Designing a minibinder against a DUF1292 protein

The target is a DUF1292 domain-containing protein from an unclassified Ammoniphilus, and the sequence may be one domain of it. Its site combines a helical face with neighbouring strands, and the binder has 92 residues. Every structure and binding effect described here comes from computation, not experiment.

Target sequence: MLIAQKQYEKMAEGGSRRLFDFEGYRLLDAVDSEDHQSYILIDYDEDHFHSITLKEAYGLVAIYLSVQNGDVFEQTILDAIEQVIEKKTT

Starting binder: QKKKLKVLVKDAYGNEEEVELPEEVYEKIADLMKKSVAILGKPGSPEAIANVFDLGEDLADELVKNAPEEDKEIVARNFLFLLVELHKKKRQ

The predicted pose of the binder on its target:
Amino acid sequence: MLIAQKQYEKMAEGGSRRLFDFEGYRLLDAVDSEDHQSYILIDYDEDHFHSITLKEAYGLVAIYLSVQNGDVFEQTILDAIEQVIEKKTT
Amino acid sequence: QKKKLKVLVKDAYGNEEEVELPEEVYEKIADLMKKSVAILGKPGSPEAIANVFDLGEDLADELVKNAPEEDKEIVARNFLFLLVELHKKKRQ
Repeated sequence: MLIAQKQYEKMAEGGSRRLFDFEGYRLLDAVDSEDHQSYILIDYDEDHFHSITLKEAYGLVAIYLSVQNGDVFEQTILDAIEQVIEKKTT
Repeated sequence: QKKKLKVLVKDAYGNEEEVELPEEVYEKIADLMKKSVAILGKPGSPEAIANVFDLGEDLADELVKNAPEEDKEIVARNFLFLLVELHKKKRQ
């Protein structure tokens, strides 16, 4: 879900941890000042912030690590990020 | 011969803690990675990508199944972070 920058700032007020960086994208896990947890995908080229689900975060990390291990083409993580951003479902 | 991997993790508040990863968790993570590669092949499809997301959810559910309900989300979050940290601890 696309979110405003101010909403991202509130969601990460309690801190965040970087899960990965890849080609202008960053995935964070974050916690707000009330310990509510979220996953945030940042698109630095567009200055967009996306709140994503646990399922999506797990899938992106698994695909990212498969790419880093050389088992899967880099286009696959880009396709997966696009699929999450556009909310493509099966 | 069981070797336990010690991983240095930072929580969201910046605290550092050394965590020993149980062999069972390590094996489940390795199994996830192996299954993900088998599904994706070398060009992934939208359907293969969605199936990997389902595998990730299944792993998260398995990892937290014995945690109290109020802790499951935090436990799943910390395991996801450990997945990333394990990758960083590959061969020096």

Each variant is compared with the reference, the best design so far. Replacements are always in the binder, and the residues they contact are the target's.

What does Y13F/L40A/A60V do to the starting design? Binder Tyr13 lies against target Val31 and hydrogen-bonds to Asp35, Leu40 rests on Ile63 and Val72, and Ala60 meets Tyr58. The modelled interface deteriorates. Val60 adds contact with Leu54, but Phe13 lacks the hydroxyl for the hydrogen bond and Ala40 hardly reaches the target. Either loss could be responsible.

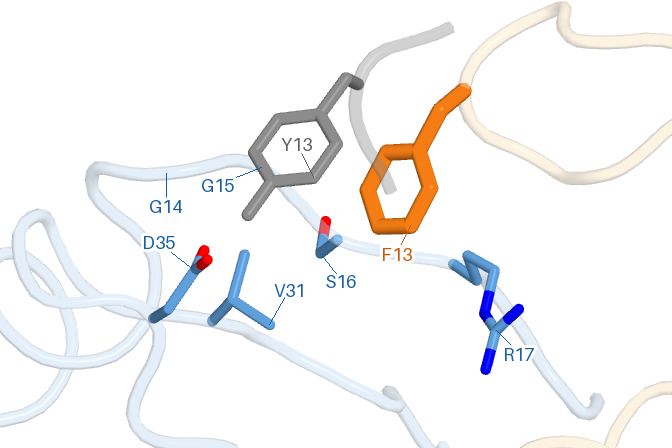
Y13F near target Val31 and Asp35, with the old side chain gray, the new one orange and target residues blue. Dashes in these pictures mark polar contacts in a single prediction; a bond that most other predictions lack is treated as absent in the text.

How does L80Y fare, where the binder's leucine sits among target Leu19, Tyr39, Ala57, Tyr58 and Val61? Computed binding stays about level, and the reference stands. Tyrosine gives up Val61 but gains Leu54, including a hydrogen bond to its backbone, apparently an even trade.

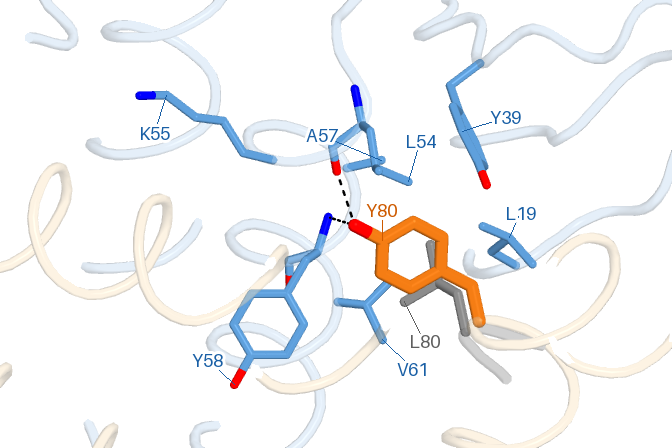
L80Y among target Leu19, Tyr39, Leu54, Tyr58 and Val61.

What about P43Y/E73L/R77E/L80A? Binder Pro43 grazes target Phe73, Glu73 touches Gln37, Arg77 forms a salt bridge with Asp29, and Leu80 fills its largely nonpolar pocket. Computed binding falls sharply, and no reliable bound arrangement emerges. Alanine probably leaves the pocket empty while glutamate repels target Asp29, though the four replacements cannot be separated.

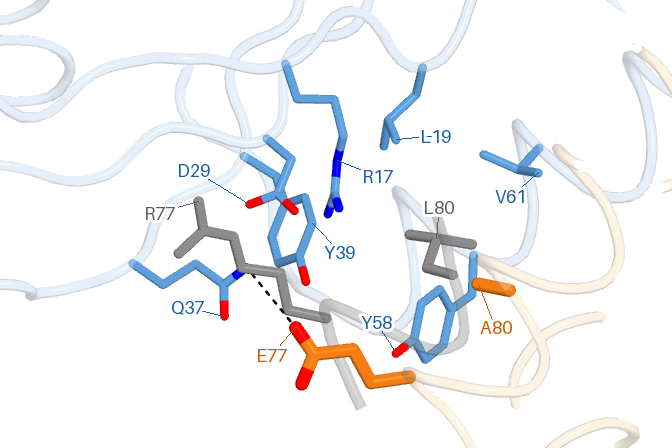
R77E and L80A with target Arg17, Leu19, Asp29, Tyr39 and Tyr58.

Does G41K/H87N make a difference? Binder Gly41 has no lasting contact, while His87 touches target Leu65 and Gln68 and hydrogen-bonds to Asn69. The modelled interface improves, and this variant becomes the reference. Lys41 forms a salt bridge with Asp71, and the smaller Asn87 keeps only Leu65. The new charge pair is a plausible cause, but neither replacement is tested alone.

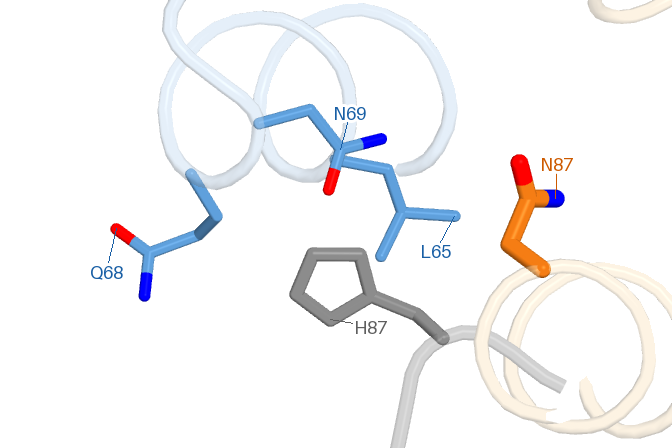
H87N beside target Leu65, Gln68 and Asn69.

What follows from P46L/A76N, given that binder Pro46 only brushes target Gln83, and Ala76 brushes Gln37 and Tyr39? Computed binding hardly moves, so neither is kept. Leu46 settles against Gln83 while Asn76 remains loosely engaged, suggesting that a little extra contact here is worth little.

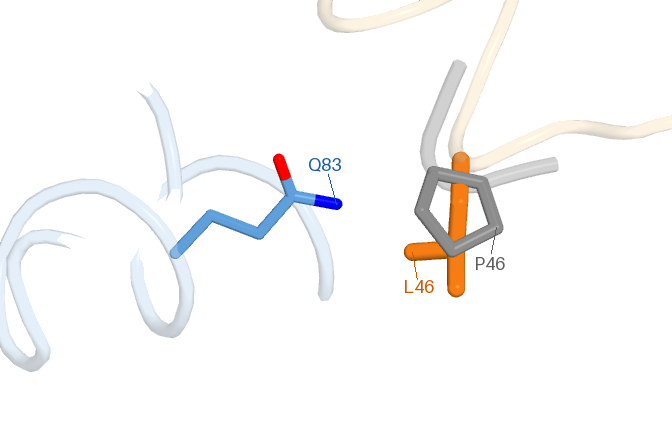
P46L next to target Gln83.

And P46Q/L83F, which changes the same proline along with a binder leucine resting on target Tyr58, Val61 and Leu65? The modelled interface is about as good as before, and the reference holds. Gln46 makes a backbone hydrogen bond with Gln83. Phe83 exchanges Tyr58 for Ala62, so the ring seems to redistribute nonpolar contact without adding much.

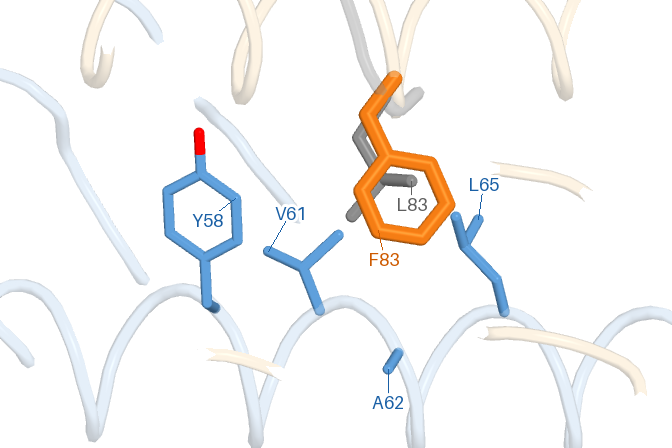
L83F with target Tyr58, Val61, Ala62 and Leu65.

How does the binder respond to V52Q/R91T? Its Val52 lightly touches target Tyr58, Gly59 and Ala62, and Arg91 skims Asn69. The modelled interface deteriorates greatly. Gln52 presses against Ile63, Thr91 remains marginal, and binder Leu83 loses Val61. A longer, polar side chain may fit poorly against this nonpolar stretch of helix, although the threonine could contribute.

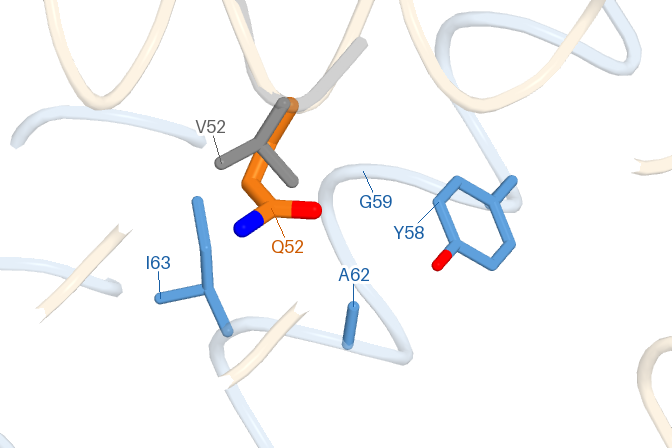
V52Q facing target Tyr58, Gly59, Ala62 and Ile63.

What happens with L83I alone, at the leucine lying on target Tyr58, Val61 and Leu65? Computed binding goes up, giving a new reference. Ile83 touches all three more lightly, yet binder Leu32 shifts from Tyr58 to Ala62, Leu40 gains Thr76 and Phe53 gains Ile63. Isoleucine branches closer to the backbone, which may let the surrounding helices seat better.

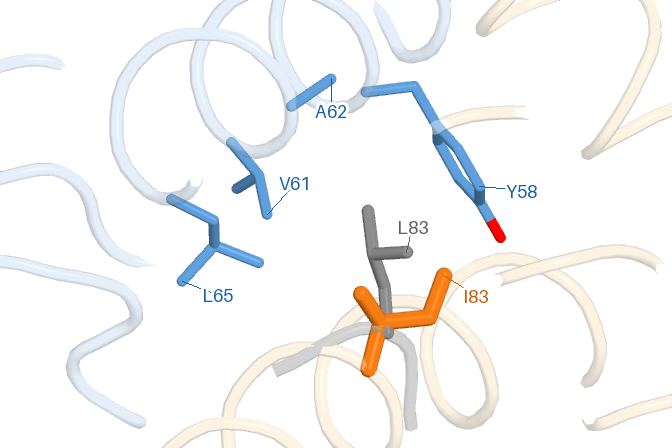
L83I with target Tyr58, Val61, Ala62 and Leu65.

What do two tyrosines do in A12Y/F79Y? Binder Ala12, in a loop, has no steady partner, and Phe79 just grazes target Tyr58. Computed binding goes down, and the pair is dropped. Tyr12 spreads across the target's strands, hydrogen-bonding to Arg17, Asp29 and Gln37, and Tyr79 meets Leu54. However, binder Leu32, Phe53 and Ile74 each lose a contact. Tyr12 may be competing with binder Arg77, which uses the same patch in the reference.

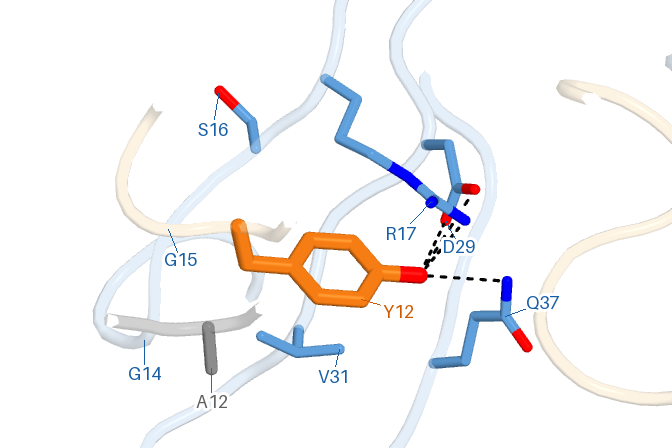
A12Y near target Arg17, Asp29, Val31 and Gln37, with the old binder laid onto the new pose.

Where does V52L/F53W/E57Q/A76Y lead? Binder Val52 touches target Ile63, and Phe53 covers Lys55, Glu56, Gly59, Leu60, Ile63 and Val84. Glu57 pairs with Lys55, and Ala76 has a backbone hydrogen bond with Tyr58. Computed binding drops steeply. Leu52 moves to Gly59, Trp53 shifts toward Ala80 and Gln83, Gln57 loses the salt bridge, and Tyr76 trades its bond for contact with Leu54. Added bulk probably upsets a close fit, and the lost charge may compound it.

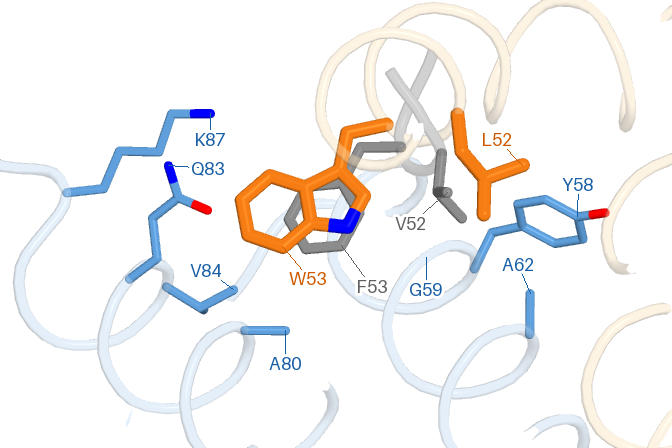
F53W and V52L with target Gly59, Ala62, Ala80, Gln83 and Val84.

What comes of A12Y/L32F/R77S? Binder Ala12 is unengaged, Leu32 touches target Ala62, and Arg77 pairs with Asp29 while lying near the like-charged Arg17. The modelled interface improves, and all three replacements carry forward. Tyr12 covers Gly15 to Arg17 and Asp29 to Val31, hydrogen-bonding to Arg17 and Asp29. Ser77 makes a backbone hydrogen bond with Arg17, and Phe32 keeps Ala62. Removing the arginine plausibly frees room for the tyrosine and eases repulsion. That would explain the contrast with A12Y/F79Y, although other positions differ too.

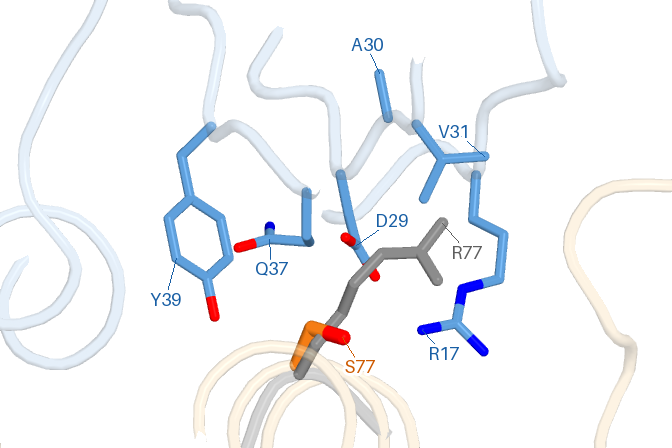
R77S with target Arg17, Asp29, Gln37 and Tyr39.

Does G44S/P46E matter, when binder Gly44 skims target Asp79 and Pro46 has a backbone hydrogen bond with Gln83? Computed binding is essentially unchanged, and the reference remains. Glu46 keeps that bond and reaches Lys88 without forming a salt bridge, while Ser44 touches only lightly. Position 46 again seems tolerant of different side chains.

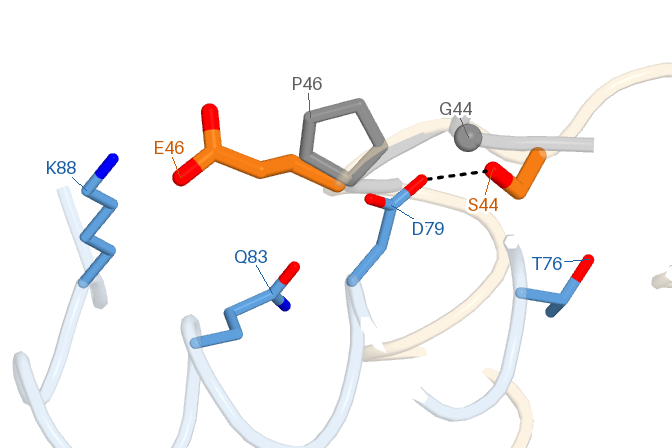
P46E and G44S near target Thr76, Asp79, Gln83 and Lys88.

What is the effect of N78D/V84I? Binder Asn78 hydrogen-bonds to target Arg17, and Val84 rests on Val61. The modelled interface holds steady, so the variant is set aside. Asp78 forms a salt bridge with Arg17 and Ile84 adds Leu19. The cost of stripping water from a charge may offset the new pairing.

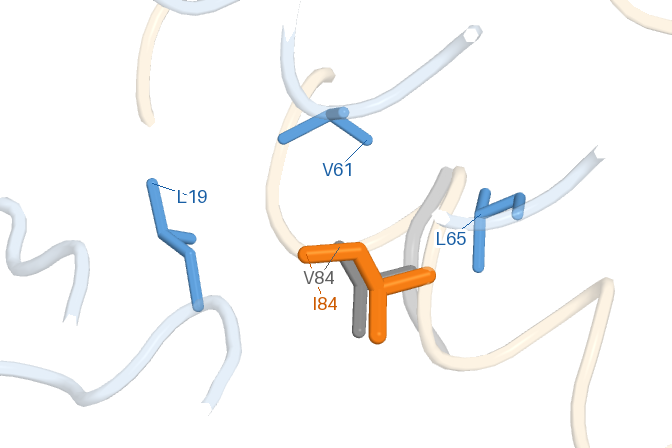
V84I beside target Leu19, Val61 and Leu65.

How about V75S/F79Y, where binder Val75 has no regular contact and Phe79 brushes target Tyr58? Computed binding shows no real change, and neither is adopted. Ser75 stays clear of the target and Tyr79 still only brushes Tyr58, so the new hydroxyls appear to find no partner there.

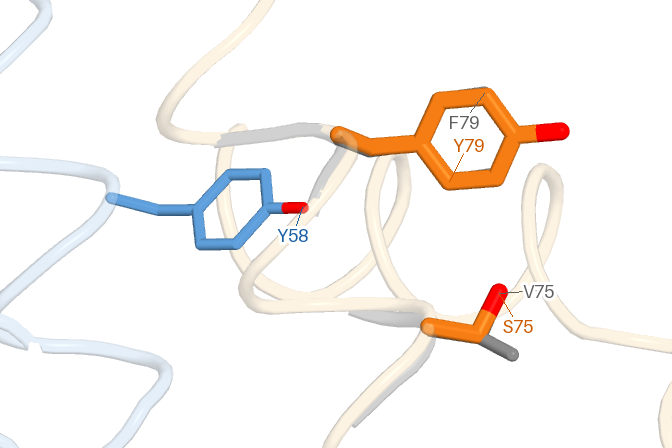
F79Y and V75S with target Tyr58.

What does A60S do to the binder alanine lying against target Leu54 and Tyr58? The modelled interface neither improves nor deteriorates appreciably, and alanine stays. Serine keeps both contacts, presumably because it is nearly as small.

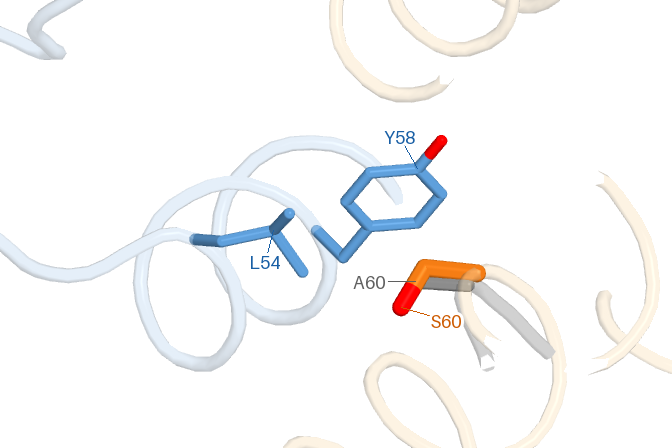
A60S against target Leu54 and Tyr58.

And K4N/V25E/F79Y/K90L? Binder Lys4, Val25 and Lys90 have no steady target contact, and Phe79 grazes target Tyr58. Computed binding rises, making this the reference. Tyr79 still grazes Tyr58 and the other three remain off the interface, so contacts do not explain the gain. An effect on the binder's own fold is possible.

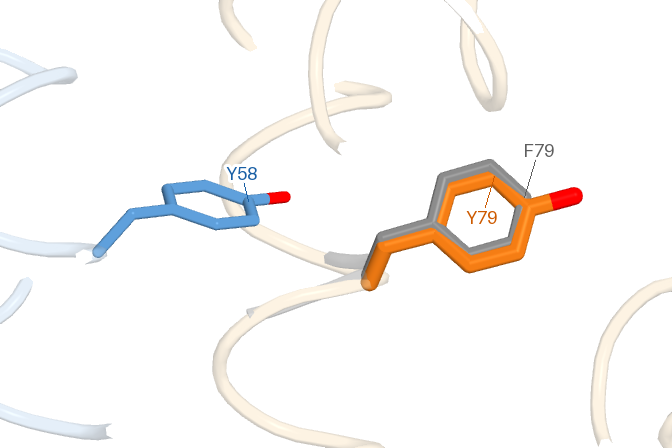
F79Y next to target Tyr58.

This last variant is the best overall, carrying K4N/A12Y/V25E/L32F/G41K/R77S/F79Y/L83I/H87N/K90L. Its computed binding is far above that of the start, and its interface is predicted with confidence.

Final binder: QKKNLKVLVKDYYGNEEEVELPEEEYEKIADFMKKSVAILKKPGSPEAIANVFDLGEDLADELVKNAPEEDKEIVASNYLFLIVELNKKLRQ

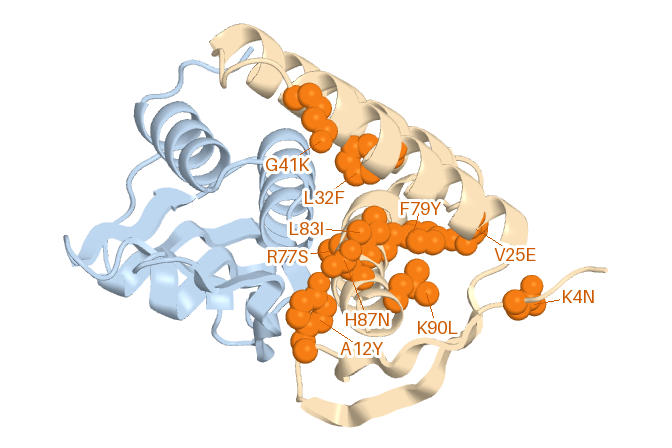
The final complex, with the target pale blue, the binder pale orange and side chains that differ from the start as orange spheres.

On the target's helical face, the predictions favor closely fitted nonpolar side chains. Binder Leu40, Ile49 and Val52 gather around target Ile63, Phe53 covers Gly59 and Leu60, and Phe32 and Met33 meet Ala62. Binder Leu80, Phe81 and Val84 cover the patch around target Leu19 and Val61. Tyrosine also serves at position 80, isoleucine is preferred to leucine at 83, and small residues suit 60.

On the strands, the predictions favor binder Tyr12 together with a small, uncharged Ser77, and hydrogen bonds to target Arg17. At the margins, binder Asp54 pairs with target Lys55 and Asn87 bonds to Asn69. Lys41 arrives with an improvement, though its salt bridge does not persist in the final model.

The predictions argue against larger residues at binder positions 52 and 53, alanine at 40 or 80, an acid at 77, removing the Tyr13 hydroxyl, and placing Tyr12 alongside Arg77. Each warning comes from replacements made in combination, so each points to a likely liability without isolating it.